Designing a minibinder for a di-iron repair protein

A methionine sits beside a glutamate on one helix of the target, the iron-sulfur cluster repair di-iron protein from Sutterellaceae (possibly a single domain of it). A helical minibinder of 94 residues is modelled against this surface. All structures and effects come from computation, not from experiment.

Target sequence: MSLPEYASQSVGNVASKSTAFAKVLNDAGVDFCCHGSDGFSEACRKAGADPEKVAQELDSVVGVPAQMSHDFNTWPTDLLSDYVLKVHHRGIRKVGPKILDLLAKVVEVHGPNHPELHEIQSLFQQTMVDLTNHLMKEEMMLYPFIYQLCDGDLNHHSVQAFHCGSVESPIGVMEAEHEEEGQRQERIRQLTNDYTPPADACGSLKLTYALLKQFKDDLHEHIHLENNLIFPRALEIESRVVER

Starting binder: SENFFDIYFKYRSRGDYEKLRKSQKKLFKNMDPDEFKDFIREYLKFMGMGGSDDDDDDDDADAYIKSKASDDKDMKQFKKDFMNQFDRFVKRFQ

This is the structural model for those sequences.
Amino acid sequence: MSLPEYASQSVGNVASKSTAFAKVLNDAGVDFCCHGSDGFSEACRKAGADPEKVAQELDSVVGVPAQMSHDFNTWPTDLLSDYVLKVHHRGIRKVGPKILDLLAKVVEVHGPNHPELHEIQSLFQQTMVDLTNHLMKEEMMLYPFIYQLCDGDLNHHSVQAFHCGSVESPIGVMEAEHEEEGQRQERIRQLTNDYTPPADACGSLKLTYALLKQFKDDLHEHIHLENNLIFPRALEIESRVVER
Amino acid sequence: SENFFDIYFKYRSRGDYEKLRKSQKKLFKNMDPDEFKDFIREYLKFMGMGGSDDDDDDDDADAYIKSKASDDKDMKQFKKDFMNQFDRFVKRFQ
């Protein structure tokens, strides 16, 4: 709980710590540009935001390097990998079980009037089973080699080949699993009517839909960083630094 | 007892990285060279690299092992290097 730390600072100073902090404040509607000299708690309240909840969101993005570029495509591959492992892989493991718990509760309460909740729950249970295996494959086999590639590239030394040849095959498997999960998340989006709670939704169902949407958005960024930045760069580096 | 993957899943999910590193180091220390060879075969299969019951997958794993070690002394060094590499990896996101 770090609200006291933020509350002792101006909102402008909090926003300047990192781009991720600035994004949290911006998404909460907090004005850190024109009124950056306001105290953190005052600025949150002026925006109609709960300072404690904003502080919790700020804490959730701690560990993103504050001095790095906002544009992911300018980040070095090992920094991107750190971000994925610390933000996305850690986030799935933290938030996924909370969503499962909420789904169990809202299915019990709202399931009779909203039968689609049973399918949403089933799909998300499958999401967590598949992602758990997926993350373990990436972390046990792929990312350790990616860091070796980055080290060899930076320090201009050869890297021993990935077992049996190239990292291309396991990357292909990961990309196929990304596609399957993307299709599942699209089905959840459809079933939730673009994450729009029904008119009779209690607070828990509203929260469940909000977390499902955030989970999907975070997963899309995660997949984007891997498919479009990390994996293509790993293949390119492999072609230059691996002994044949 | 728990295998490498069970230990990783458990402690990674809990965020208990110190326990993860300690338990993994203990697991590797207790492996003899033949056990480590079997572990490497299972580790390589984990990514789905041997999704068929094809003997070629075992040949590929054995070729990789042979490229790293020709005798028990080399296998002990390969195990040590693998263990240290994995420990450095866990430290990176700890």

Each candidate makes replacements in the binder and is compared with the template, the best design up to that point.

Q: Binder Phe5, in helix 1, rests against that methionine, target Met140. What does Phe5Asn do?

A: The candidate is predicted to bind far more weakly, and the model cannot place it reliably. A small polar amide is probably a poor substitute for a ring covering a greasy side chain.

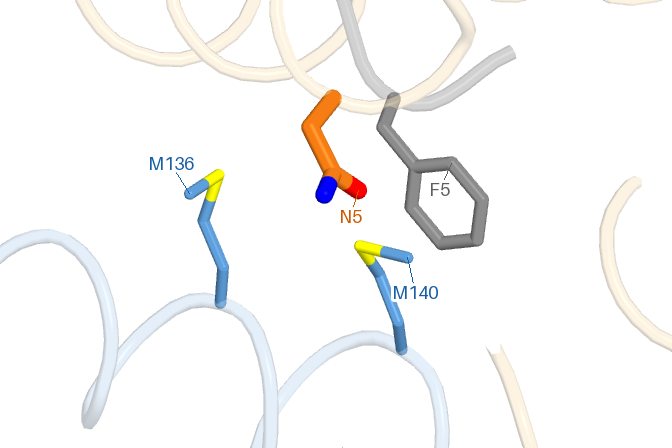
Phe5Asn near target Met136 and Met140, with the old side chain gray, the new one orange and target residues blue. Each close-up shows one of several predicted models, with close polar atoms joined by dashes; the text follows the consensus of the predictions, so the two can differ.

Q: Binder Tyr43, in helix 3, touches target Met140 and Met141 and hydrogen bonds to the Met140 backbone. How does Tyr43Trp compare?

A: Computed binding hardly moves, so tyrosine stays. Tryptophan keeps both methionine contacts and reaches target His163, which may offset losing the hydrogen bond.

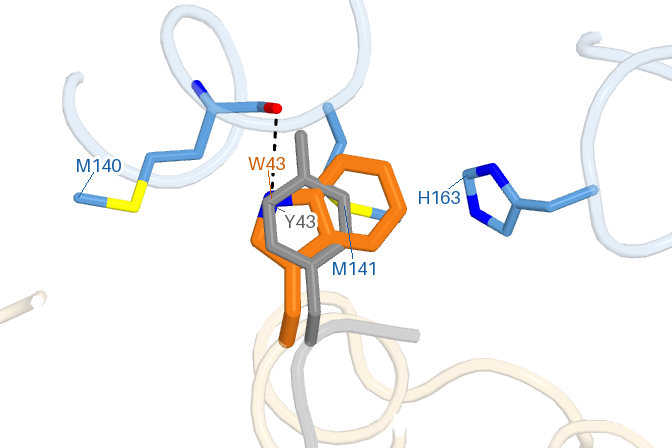
Tyr43Trp with target Met140, Met141 and His163.

Q: Binder Phe4 and Phe5 both lean on target Met140. What follows from Phe4Asn with Phe5Thr?

A: The calculation strongly disfavors the pair and finds no dependable binding arrangement. Loss of nonpolar cover again seems likely, though Phe4's own share is unknown.

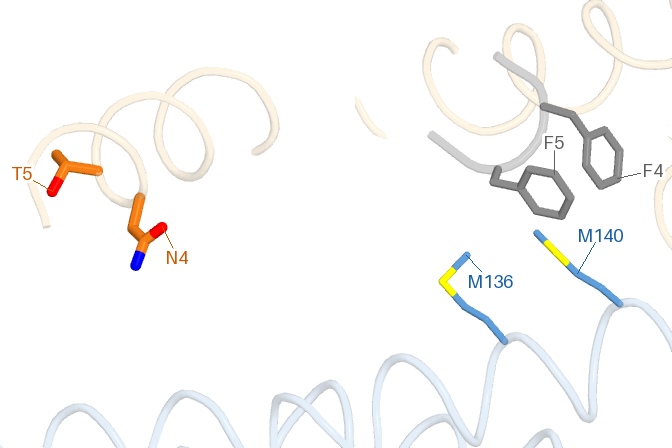
Phe4Asn and Phe5Thr, laid onto the template's pose, with target Met136 and Met140.

Q: Binder Tyr17, in helix 2, grazes target Arg90, while binder Met49, in a loop, contacts target His163 and Pro170. What about Tyr17Trp with Met49His?

A: The modelled interface deteriorates sharply. Trp17 still only grazes Arg90, and His49 finds no lasting partner. Binder Arg12 also loses its hydrogen bond to the target Leu85 backbone, and binder Phe46 leaves Met140. The binder may have shifted, but neither replacement can be singled out.

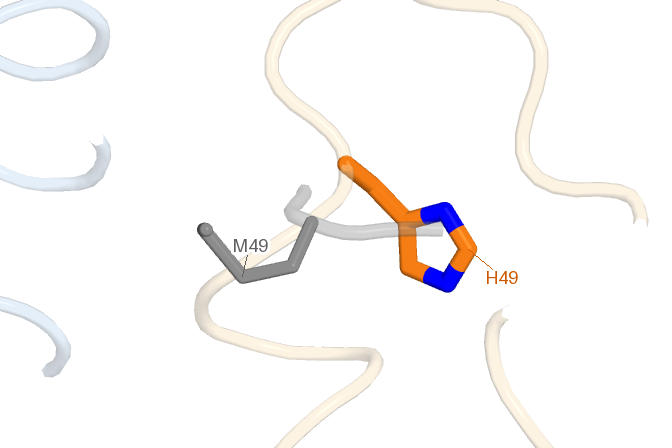
Met49His, with the old binder laid onto the new pose and no target residue near enough to draw.

Q: Binder Met47, in helix 3, touches target Lys137, Met141 and Pro170. Binder Phe93, in helix 5, touches target Leu85 and Lys86, and its backbone hydrogen bonds to Arg90. How do Met47Val and Phe93Met fare together?

A: This candidate is predicted to bind more tightly and becomes the template. Val47 keeps only Met141, which binder Tyr43 no longer touches. Met93 trades Lys86 for Glu139 while retaining Leu85 and the Arg90 bond, and the backbone of binder Gln94 now bonds to Arg90 too. A flexible methionine may let the chain end settle better, although the gain could come from either replacement.

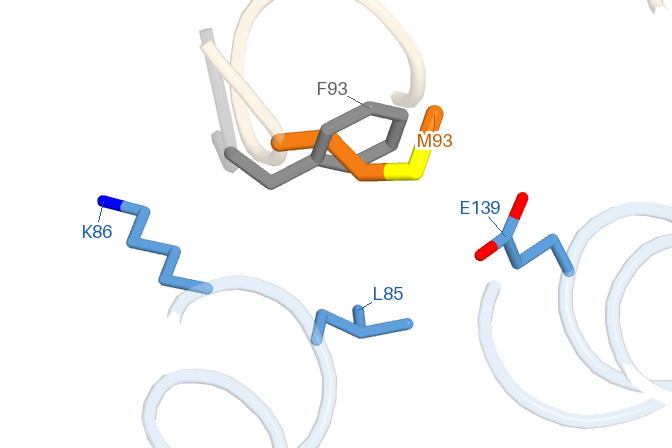
Phe93Met with target Leu85, Lys86 and Glu139.

Q: In this template, binder Met49 lies against target His163. What does Met49Phe change?

A: By the score the two are about equal, and methionine remains. The ring adds target Met141 and Cys164, so more contact need not mean stronger predicted binding.

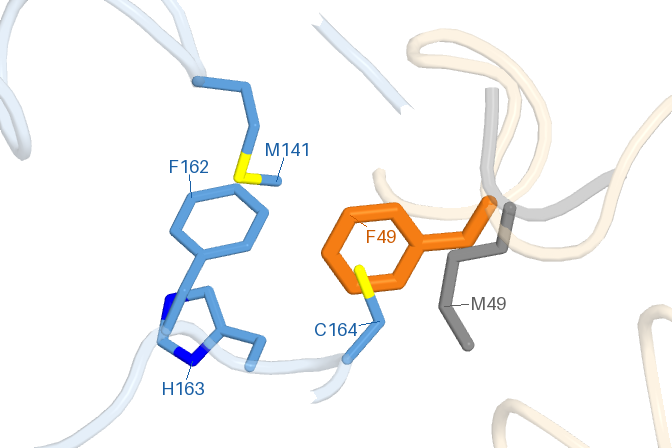
Met49Phe with target Met141, Phe162, His163 and Cys164.

Q: Binder Phe46, in helix 3, covers target Met136, Lys137 and Met140. Binder Phe89, in helix 5, nestles among target Leu85, Glu139, Tyr143, Pro144 and Tyr147. What results from Phe46Leu with Phe89Trp?

A: Computed binding goes down steeply. Leu46 only skims its former partners, whereas Trp89 keeps its neighbors and adds a hydrogen bond to the Glu139 backbone. Leucine's shorter reach is a plausible cause, but strain from the larger tryptophan cannot be excluded.

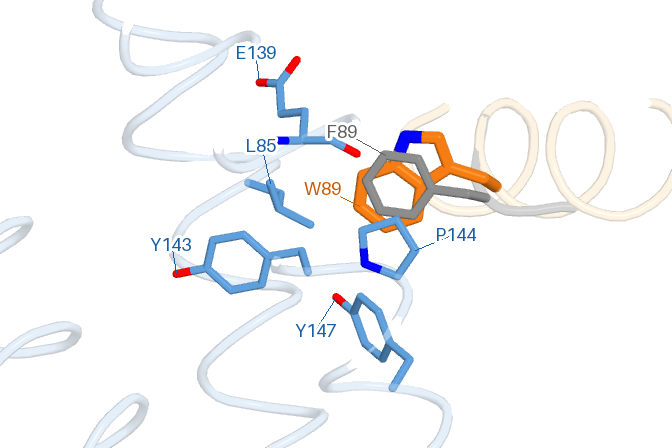
Phe89Trp with target Leu85, Glu139, Tyr143, Pro144 and Tyr147.

Q: Binder Leu44, in helix 3, touches target His163. Binder Arg92, in helix 5, forms a salt bridge with target Asp82, a backbone hydrogen bond to Lys86 and a contact with Tyr147. What is the effect of Leu44His with Arg92His?

A: The candidate is inferior by the score. His44 still meets His163, but His92 keeps only Tyr147. Binder Met93 also loses Glu139, and Gln94 its Arg90 bond. Short, mostly neutral histidine probably cannot anchor the helix as arginine does, though His44 may contribute.

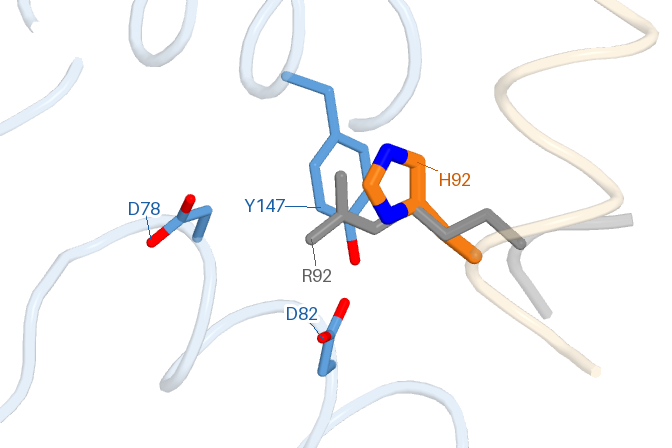
Arg92His with target Asp78, Asp82 and Tyr147.

Q: Binder Arg12, in helix 1, makes a salt bridge with target Glu139 and presses against the likewise positive target Arg93. Where does Arg12Thr lead?

A: The modelled interface improves, and this becomes the template. Thr12 gives up the salt bridge but still touches Arg93 and now hydrogen bonds to it. Exchanging repulsion for a neutral polar contact apparently outweighs the lost ion pair.

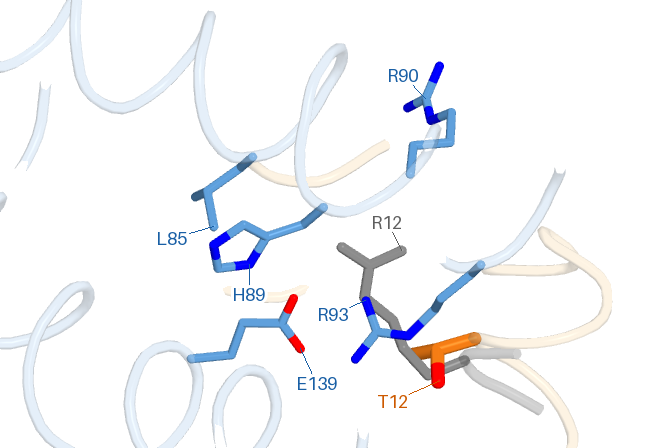
Arg12Thr with target Leu85, His89, Arg90, Arg93 and Glu139.

Q: Binder Asp60, in helix 4, has no regular partner on the target. What does Asp60His bring?

A: The calculation has no real preference, so aspartate stays. His60 merely brushes target His163, probably too lightly to matter.

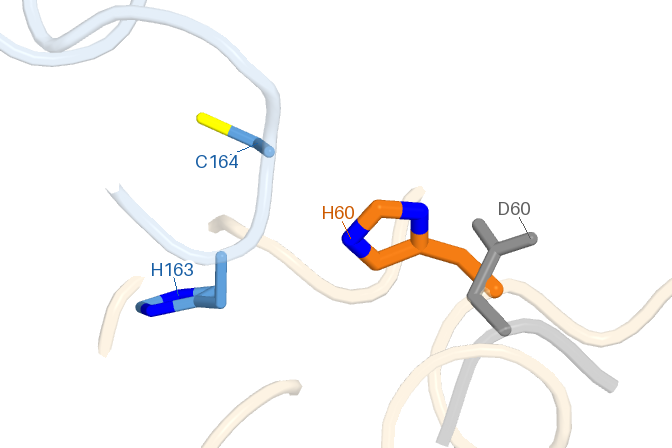
Asp60His with target His163 and Cys164.

Q: Binder Gln85, in helix 5, now makes only glancing contact with target Gln148. How does Gln85Lys perform?

A: Predicted binding is essentially unchanged, and glutamine is kept. Lysine's contact is equally faint, suggesting that a charge gains little at this edge.

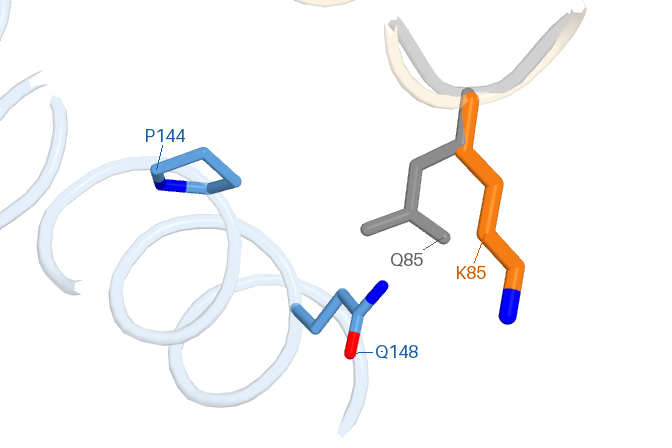
Gln85Lys with target Pro144 and Gln148.

Q: Binder Met49 now touches target Cys164, and binder Asp60 remains unpaired. What happens when Met49Phe and Asp60His are combined?

A: The modelled interface holds level, and the template stands. Phe49 meets target His163 instead, while His60 stays unengaged, so there is no sign of cooperation.

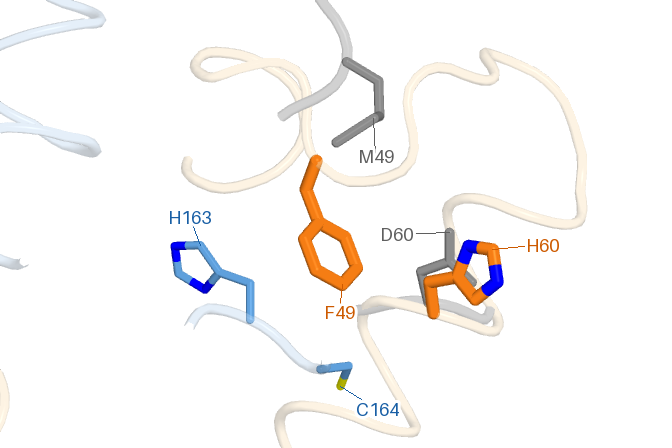
Met49Phe and Asp60His, with the old binder laid onto the new pose, near target His163 and Cys164.

Q: Binder Tyr8, in helix 1, lies across target Met136, Glu139 and Met140 and hydrogen bonds to Glu139. Binder Lys68, in helix 4, hydrogen bonds to target Gln160. What comes of Tyr8Glu with Lys68Gln?

A: Much weaker binding is predicted, with no trustworthy placement of the binder. Glu8 would strip a ring from the methionines and put negative charge beside Glu139. That is the likelier explanation, but Lys68Gln is not tested separately.

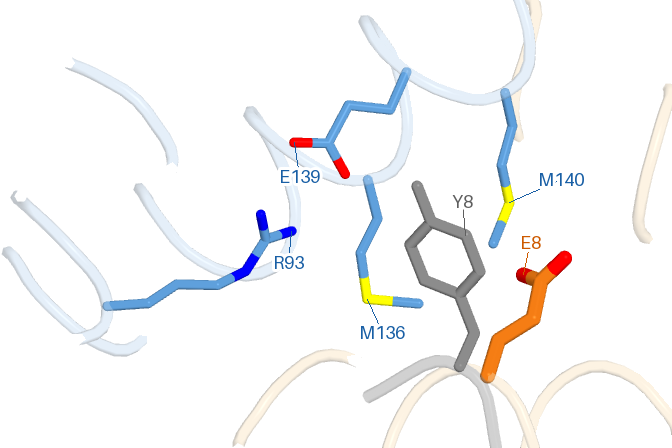
Tyr8Glu, laid onto the template's pose, with target Arg93, Met136, Glu139 and Met140.

Q: With binder Met49 against target Cys164, how does Met49Phe alone do in the Thr12 template?

A: It is neither favored nor disfavored by the calculation, and is not adopted. Phe49 touches target His163 and Cys164, and this loop seems to accept either nonpolar side chain.

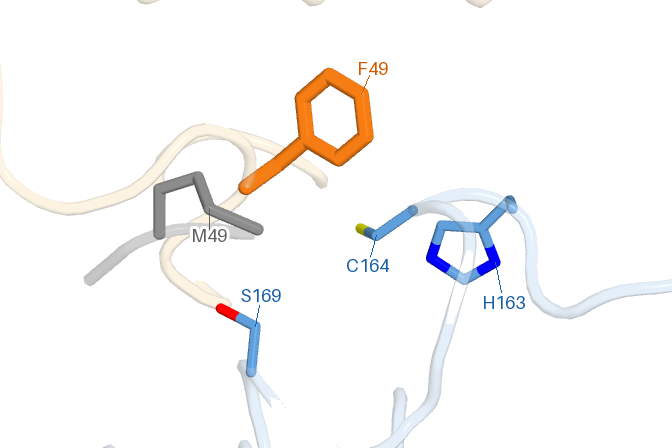
Met49Phe with target His163, Cys164 and Ser169.

Q: Binder Asp6, in helix 1, makes no sustained contact with the target. What does Asp6Glu do?

A: Computed binding stays about where it was, and aspartate remains. Glu6 has the same charge and is equally out of contact.

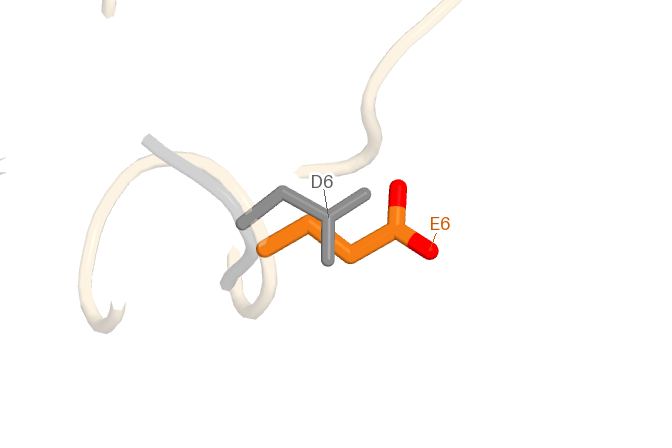
Asp6Glu, with no target residue near enough to draw.

The best design carries Arg12Thr, Met47Val and Phe93Met. It is predicted to bind more tightly than the starting binder, with a confidently modelled interface.

Final binder: SENFFDIYFKYTSRGDYEKLRKSQKKLFKNMDPDEFKDFIREYLKFVGMGGSDDDDDDDDADAYIKSKASDDKDMKQFKKDFMNQFDRFVKRMQ

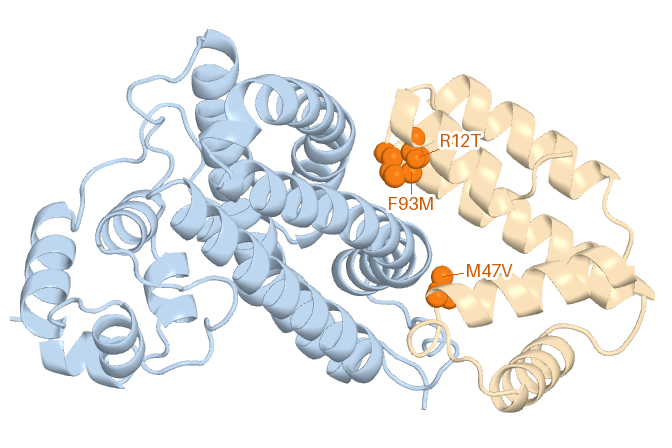
The final complex, with the target pale blue, the binder pale orange and side chains that differ from the start as orange spheres.

The predictions favor aromatic cover around target Met136 and Met140, supplied by binder Phe4, Phe5, Tyr8, Tyr43 and Phe46. Phe5 has the most direct support, and position 43 also tolerates tryptophan. In helix 5, the favored design sets Phe89 against target Tyr143, Pro144 and Tyr147, and Arg92 against Asp78 and Asp82. It pairs Met93, beside target Leu85, with Val47, beside Met141. Facing target Arg93, the predictions prefer a small, neutral hydrogen-bonding residue at binder position 12.

The changes to avoid, by these calculations, are small polar or acidic side chains over the methionines and a positive charge next to target Arg93. Shortening binder Phe46 or Arg92 is suspect too, though each is tested only in a pair. The peripheral replacements at binder positions 6, 60 and 85, like phenylalanine at 49, offer no predicted gain.